Designing a minibinder against RecX

The target was the regulatory protein RecX from Francisellaceae.

Target sequence: MSLSKEKNYLLYLLAKQDYSRKQLFDKLISRDNISLNEINSLLDEFEQNKWLSDERFADVFINSEIAKFRGKKRIINTAVYQKGLSLELVESCLENQELDWFELCRQCLNKKYRDINKLQADFKLKQKAMNYLIYNGFSFDEINFALNQS

Starting binder sequence: MELEELREIFEELLRELNGVSSSTSPEDDIAIAERLAKALLELARKSGNPESVEGFARLLVARIRSGKVPSKELMKNAAEAALEAIEEASQ

Computed backbone of the complex, before any changes:
């Protein structure tokens, strides 16, 4: 049995961008001509060669999320449940960056709500801003800090 | 090109990747990627090169041709694989 087509397909994908192991597994499982054992063997080979690396994918993904001013809760949930990364890996990557989550939350707020005085004077607008920050994954302490700075 | 010259090139590229935290322009990163890809291709042409080096050369060349900037982590992994291959070949 030859896996050369599947190997070339994975190399073609990895030539375009990094993927998580789960993402490549999901793409291969949809094909009729490869067993679970063959998928795992091929992905193990790719990890041994460092062509596939969840560590590399996590670093790229997290940097992209931070650049969008995303909060810790949202980053972890997306990384674990959509990308299939281990919680331990994601927490380690985030810890290594030594991020100021309170400042990141303030930047997220300022990206969409530039006039803090309007937020303090308009309860409906303040509630919308709070919901926006919750959606972006910030904690209540971070949100309170960002909304109540004077 | 001799293996020791290639070793020095990959070591220099790793130092550049490690010393440039995140402030490089896309043009600087592309220049690093092109130098890395060229060195990987030269290493891959030598007898007994490991498949990992050839695979990284394919990945980097394809990204450069598509106009994408390879990530620093991908470039570091490629340079590290190349240095490992050179170390093994020197035995």
């Amino acid at each position: 049995m030859s896996l050369s087509k599947e190997k070339n397909y994975l190399l073609y994908l990895l030539a375009k961008q990094d993927y998580s192991r789960k993402q490549l597994f999901d793409k291969l499982i949809s094909r009729d001509n490869i067993s679970l054992n063959e998928i795992n063997s091929l992905l193990d080979e790719f990890e041994q060669n460092k062509w596939l690396s969840d560590e590399r994918f996590a670093d790229v993904f997290i940097n992209s999320e931070i650049a969008k001013f995303r909060g810790k809760k949202r980053i972890i949930n997306t990384a674990v449940y959509q990308k299939g990364l281990s919680l331990e890996l994601v927490e380690s990557c985030l810890e290594n960056q030594e991020l100021d989550w309170f400042e990141l939350c303030r930047q997220c707020l300022n990206k969409k709500y530039r006039d803090i005085n309007k937020l303090q004077a308009d309860f409906k607008l303040k509630q919308k801003a709070m919901n926006y920050l919750i959606y972006n994954g910030f904690s209540f302490d971070e949100i309170n800090f960002a909304l109540n700075q004077s | 090109m001799e293996l020791e010259e290639l070793r020095e090139i990959f070591e220099e590229l790793l130092r550049e990747l490690n010393g440039v935290s995140s402030s490089t322009s896309p043009e600087d990163d592309i220049a690093i990627a092109e130098r890395l890809a060229k060195a990987l291709l030269e290493l891959a042409r030598k007898s007994g090169n490991p498949e990992s080096v050839e695979g990284f050369a394919r990945l980097l060349v394809a990204r450069i041709r598509s106009g994408k900037v390879p990530s620093k982590e991908l470039m570091k992994n490629a340079a590290e694989a190349a240095l490992e291959a050179i170390e093994e070949a020197s035995q």

All structures, and every verdict on whether a swap strengthened binding, weakened it or left it alone, came from computation rather than experiment.

The first design carried A81H and ranked far worse than the start. Ala81, on binder helix 4, had no steady contact with the target, yet with histidine there the complex could not be modelled with confidence. No lost contact explained this, and the swap was dropped.

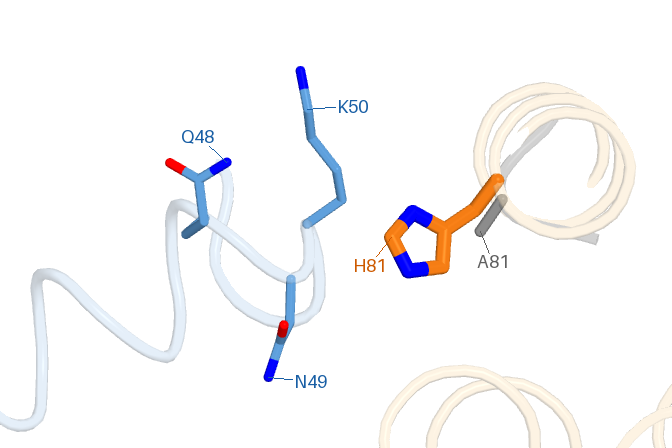
A81H near target Gln48, Asn49 and Lys50, with the old side chain in gray, the new one in orange and target residues in blue. Here and below, any dashes link polar atoms that lie close in one sampled model; the description keeps to bonds found in a majority of the models.

S52W was predicted to bind far worse than the starting design. On binder helix 3, Ser52 had rested against target Asn49 and made a backbone hydrogen bond with target Trp51. The tryptophan version gave no reliable pose, perhaps because an indole was too bulky for so close an approach.

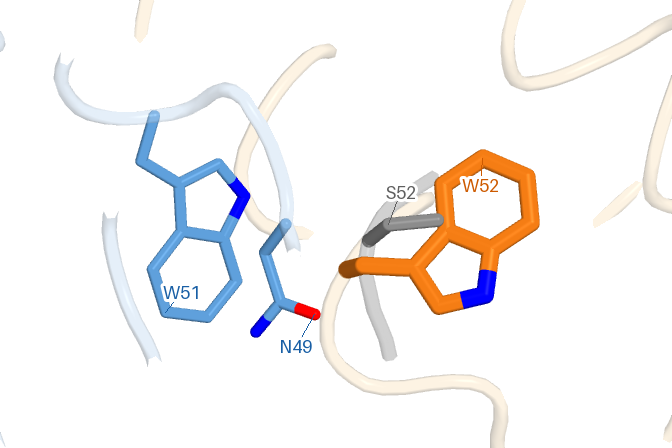
S52W with target Asn49 and Trp51.

S22P/A33G ranked lower than the start. Neither position, in a binder loop and helix 2 respectively, steadily touched the target before or after, but binder Arg63 lost its hydrogen bond to the backbone of target Ala15. Proline restricts a backbone and glycine loosens a helix, so either might have acted indirectly through the fold.

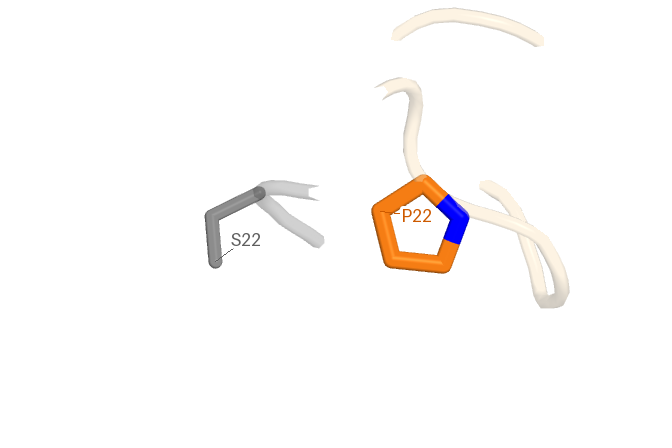
S22P, with the old binder laid onto the new pose and no target residue close enough to draw.

L59I was predicted to bind better and became the best design so far. Leu59, on binder helix 3, had packed against target Leu14, whereas isoleucine reached target Ala15 and Trp51 as well. The two side chains are the same size, so the benefit probably came from shape, with branching nearer the backbone suiting this hydrophobic patch.

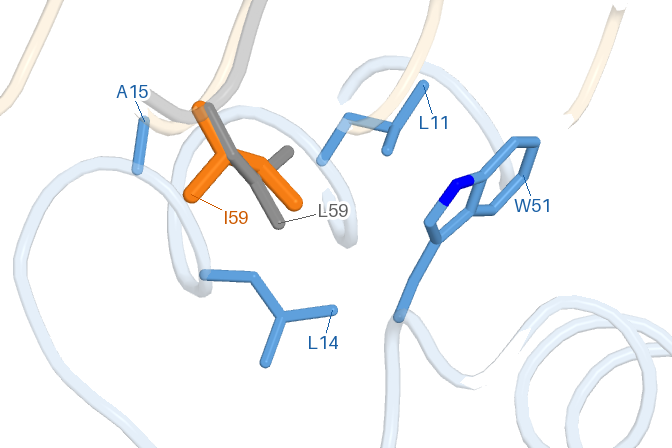
L59I with target Leu11, Leu14, Ala15 and Trp51.

Adding E73L/N77D on helix 4 had a large positive predicted effect, and both swaps were carried forward. Binder Glu73 had lain against target Arg56 but close to the like charge of target Asp59; leucine packed on both without that repulsion. At binder position 77, a hydrogen bond to Arg56 became a salt bridge, and elsewhere binder Ala62 settled against target Ala15. Both swaps made electrostatic sense, though their shares could not be separated.

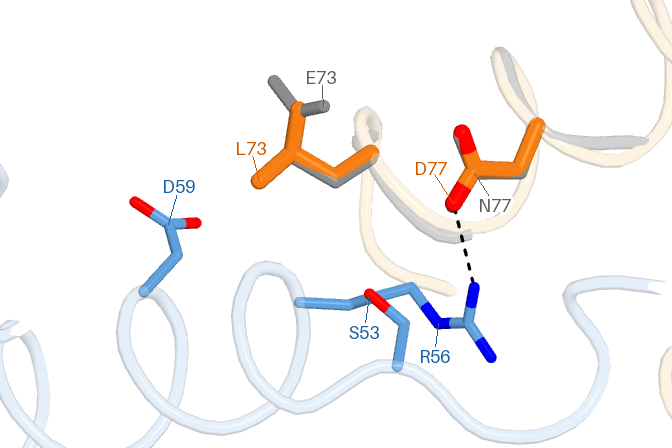
E73L/N77D with target Ser53, Arg56 and Asp59.

S52Y/R63G ranked far lower than the best design so far. Binder Tyr52 kept the contacts the serine had made. On the same helix, Arg63 had hydrogen-bonded to the backbone of target Leu14, Ala15 and Gln17 and formed a salt bridge with target Asp18, while glycine only grazed Ala15. Binder Arg58 and Ala62 also lost packing, although Ile59 gained some. Removing the arginine seemed the likelier cause, but the tyrosine could not be cleared.

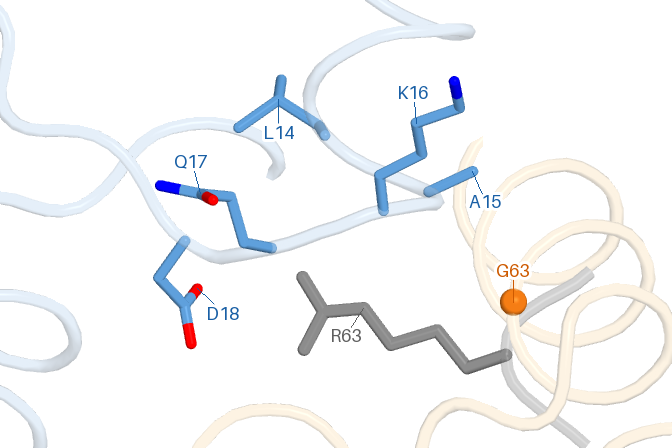
R63G with the target stretch from Leu14 to Asp18.

R63E/K68M was expected to hurt greatly, and no trustworthy complex emerged. Glutamate put a negative charge where binder Arg63 had paired with target Asp18. Methionine lacked the amine of Lys68, a binder loop residue that had hydrogen-bonded to the backbone of target Lys16. Either change could have undermined the hold on this polar stretch, and neither was kept.

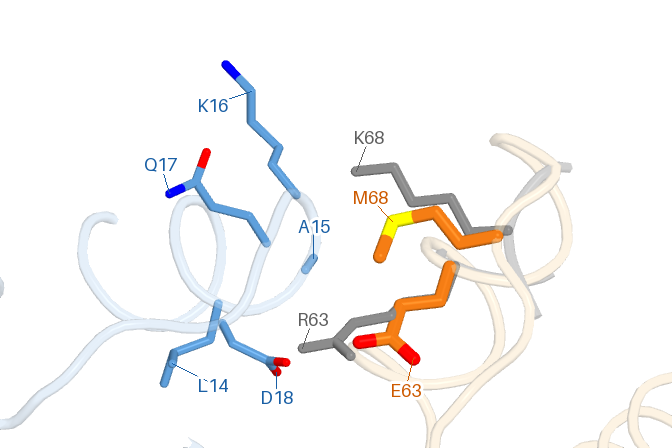
R63E/K68M with target Leu14, Ala15, Lys16, Gln17 and Asp18.

With S52A alone, the design ranked about the same as the best so far and did not replace it. Alanine preserved both the packing on target Asn49 and the backbone hydrogen bond with target Trp51, suggesting that the serine hydroxyl had contributed little.

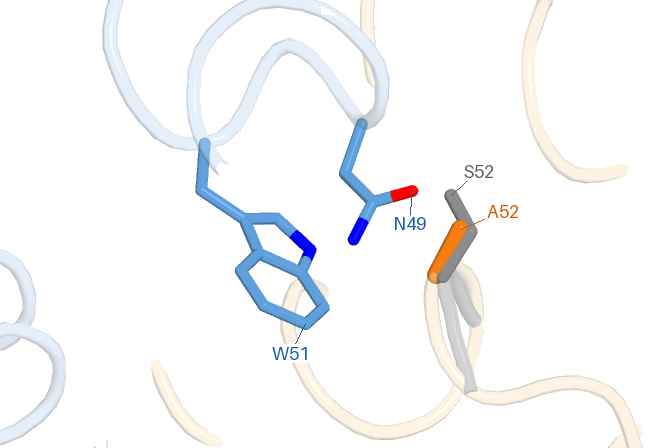
S52A with target Asn49 and Trp51.

E51D/G55I, on helix 3, left predicted binding essentially unchanged and was set aside. Binder Glu51 had formed a salt bridge with target Lys7 and leaned on target Trp51; the shorter aspartate scarcely reached either. Binder Ile55 packed against target Leu11 and Trp51, which glycine had only brushed, but binder Arg58, Ile59 and Arg63 each gave up some packing. Gains and losses may have cancelled.

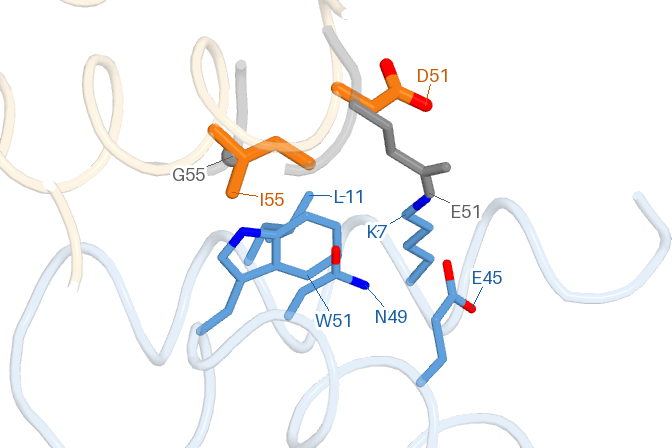
E51D/G55I with target Lys7, Leu11, Glu45, Asn49 and Trp51.

The predicted effect of S66R was neutral, so serine stayed. This position on binder helix 3 had made no lasting contact, and arginine reached across to lie against target Lys16. Bringing two positive side chains together may have offset whatever the packing offered.

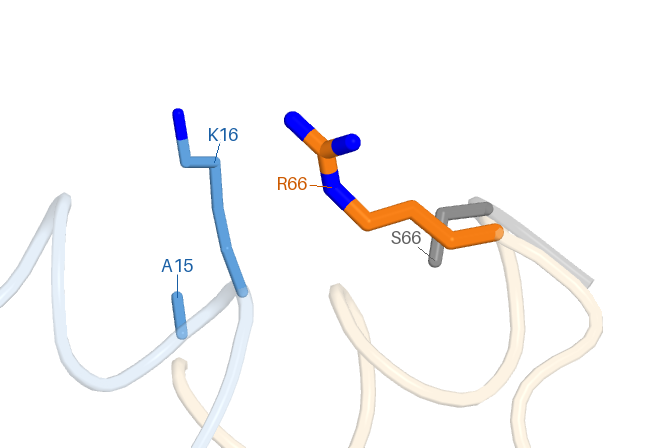
S66R with target Ala15 and Lys16.

S52A/A62G ranked higher and became the best design so far. Binder Ala52 kept the backbone hydrogen bond with target Trp51 but no longer packed on target Asn49, and binder Gly62 hardly touched target Ala15, where alanine had packed. Binder Arg63 now bonded to Ala15 backbone to backbone, replacing its earlier hydrogen bond there, and binder Ile59 traded Ala15 for target Leu11. Since S52A alone had been neutral, the gain pointed to A62G or the combination; losing the methyl group may have let helix 3 sit closer.

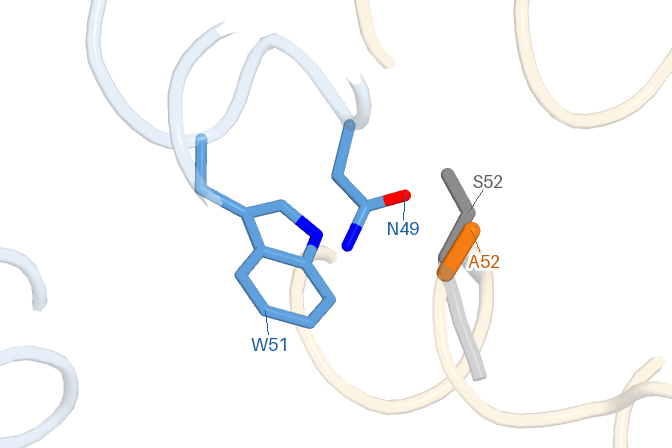
S52A, from the S52A/A62G design, with target Asn49 and Trp51.

L73M was expected neither to help nor to hurt, and leucine was retained. Methionine kept the packing on target Arg56 and Asp59 and extended it to target Glu55. Extra nonpolar reach across this charged surface apparently added little.

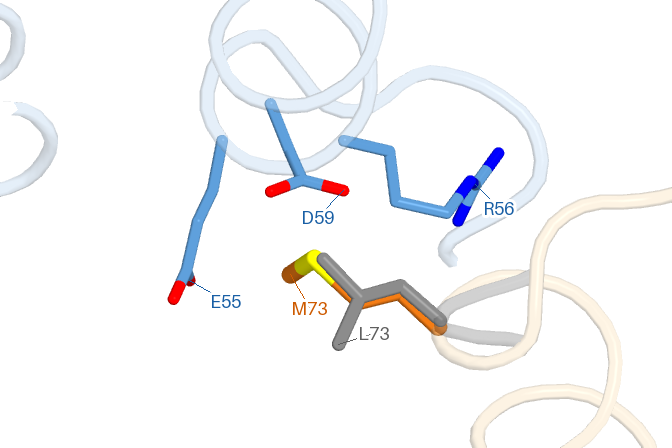
L73M with target Glu55, Arg56 and Asp59.

F56T/I59E ranked far worse, with no dependable placement on the target. On binder helix 3, Phe56 had packed against target Lys50 and Trp51, and Ile59 against target Leu11, Leu14 and Trp51. Shrinking one and charging the other presumably dismantled the hydrophobic center of the interface, where a carboxylate would be costly to bury.

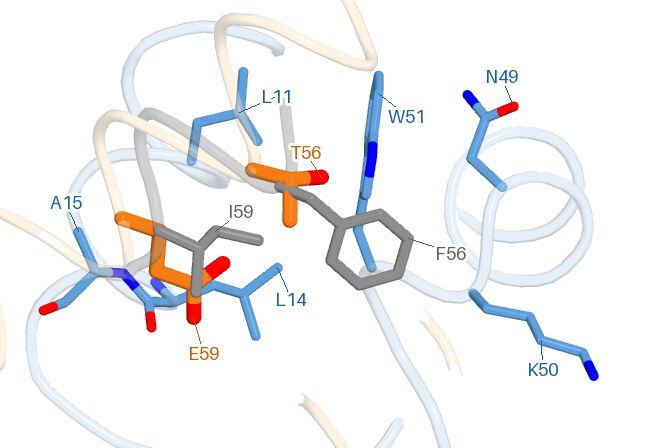
F56T/I59E laid onto the earlier design's pose, with target Leu11, Leu14, Ala15, Asn49, Lys50 and Trp51.

E51Y/K68R was predicted to bind about as well as the best design so far and was not adopted. Binder Tyr51 replaced the salt bridge to target Lys7 with hydrogen bonds to Lys7 and target Glu45, removing a like-charge pairing with the latter, and packed on both and on target Trp51. Binder Arg68 kept the bond to the backbone of target Lys16 and added packing. These looked like alternative solutions of similar worth.

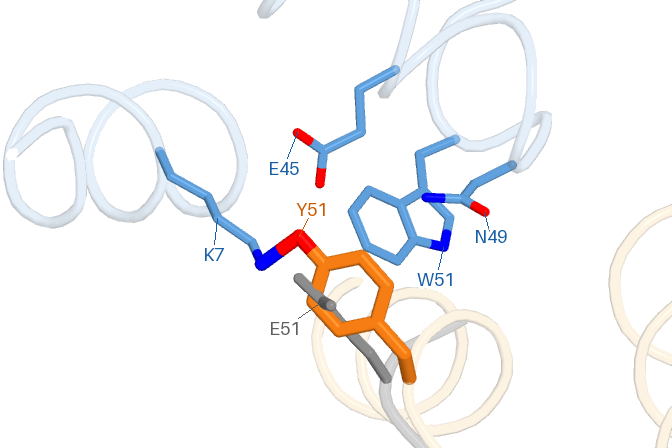
E51Y with target Lys7, Glu45, Asn49 and Trp51.

R58F/L73N ranked roughly level, leaving the best design so far in place. On binder helix 3, phenylalanine gave up the arginine's hydrogen bond to target Asn8, kept the packing on target Leu11 and added target Ala15. Binder Asn73 still lay against target Arg56 but not Asp59. Either both positions were tolerant or the two effects offset each other.

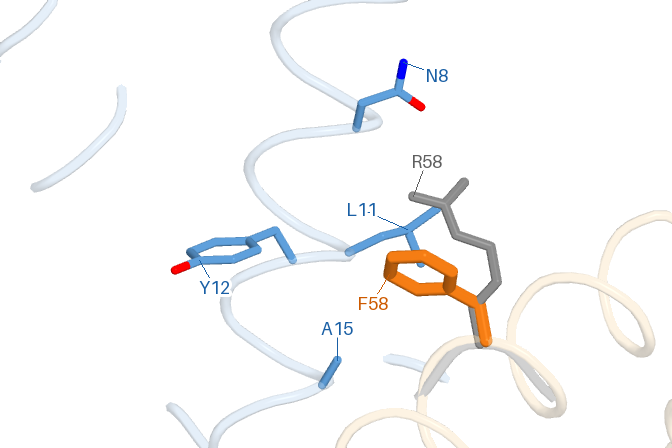
R58F with target Asn8, Leu11, Tyr12 and Ala15.

For G62V/R63N, the predicted effect was strongly negative. Binder Val62 packed on target Ala15 and binder Asn63 hydrogen-bonded to that residue's backbone, but the arginine's links to target Leu14, Gln17 and Asp18 were gone. Binder Arg58 and Ile59 also came away from target Leu11 and Leu14, respectively. The short, neutral asparagine was probably a poor stand-in, and valine may have wedged the helix outward.

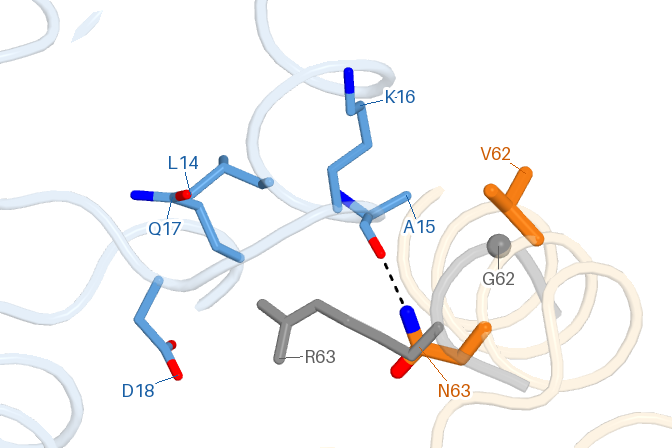
G62V/R63N with the target stretch from Leu14 to Asp18.

L74H/D77A was predicted to bind worse. On binder helix 4, His74 packed on target Arg56 as leucine had, but Ala77 lost the salt bridge and made only glancing contact. New packing of binder Arg63 on target Asp18 did not compensate. The missing charge pair was the most plausible cause, though the histidine was not tested alone.

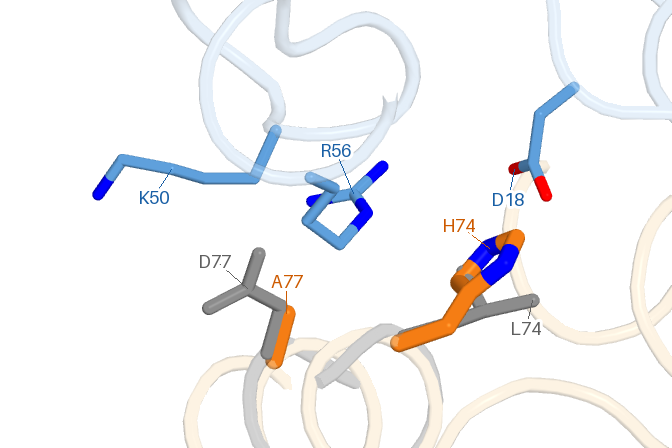
L74H/D77A with target Asp18, Lys50 and Arg56.

E51Q/F56G ranked lower than the best design so far. Binder Gln51 made a hydrogen bond to target Lys7 in place of the salt bridge and stopped packing on target Trp51. Binder Gly56 lost target Lys50 and barely reached Trp51. Because other designs had tolerated changes at position 51, the loss of the aromatic ring was the stronger suspect.

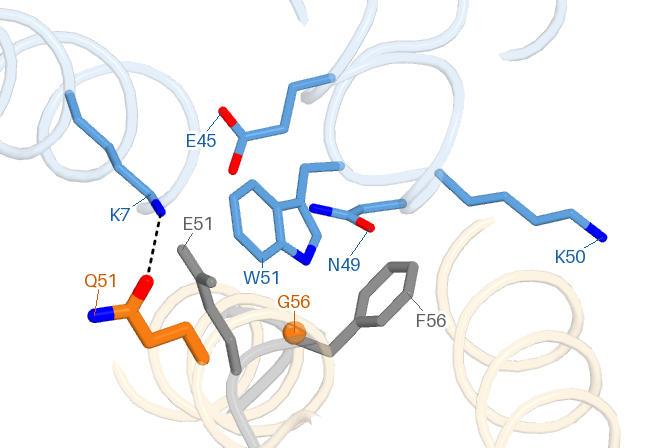
E51Q/F56G with target Lys7, Glu45, Asn49, Lys50 and Trp51.

The best design overall carried S52A/L59I/A62G/E73L/N77D. It ranked far better than the start, and its interface was predicted with confidence.

Final binder sequence: MELEELREIFEELLRELNGVSSSTSPEDDIAIAERLAKALLELARKSGNPEAVEGFARILVGRIRSGKVPSKLLMKDAAEAALEAIEEASQ

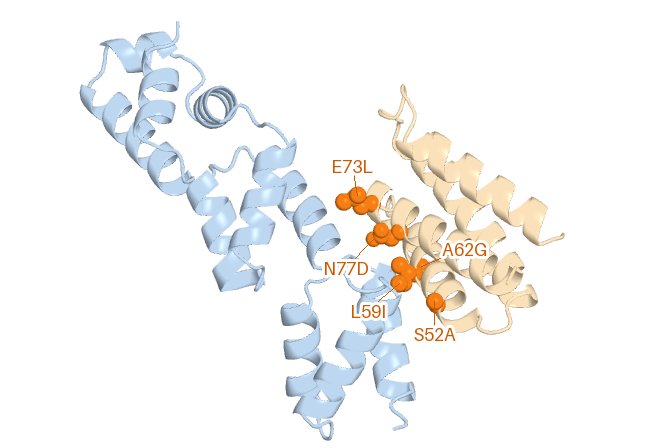
The whole final complex, with the target in pale blue, the binder in pale orange and the side chains that differ from the start as orange spheres.

Against this target, the predictions favored a hydrophobic center flanked by matched charges. The center came from binder helix 3, with an aromatic Phe56 on target Lys50 and Trp51 and a branched Ile59 on target Leu11, Leu14 and Trp51. Binder position 63 appeared to need arginine, long and positive enough to engage both the target backbone from Leu14 to Gln17 and target Asp18; every design that replaced it ranked far worse, although each also carried another swap. On helix 4, the favored arrangement was an acidic Asp77 facing target Arg56 and an uncharged residue at position 73 beside target Asp59.

The predictions also favored small side chains at binder positions 52 and 62, while positions 51, 55, 58, 66 and 68 accepted alternatives in some designs without any gain from the added contacts. The things to avoid were tryptophan at 52 and histidine at 81 and, on the evidence of paired swaps, stripping or charging the hydrophobic center, giving up either salt bridge at 63 or 77, and combining proline at 22 with glycine at 33, away from the interface.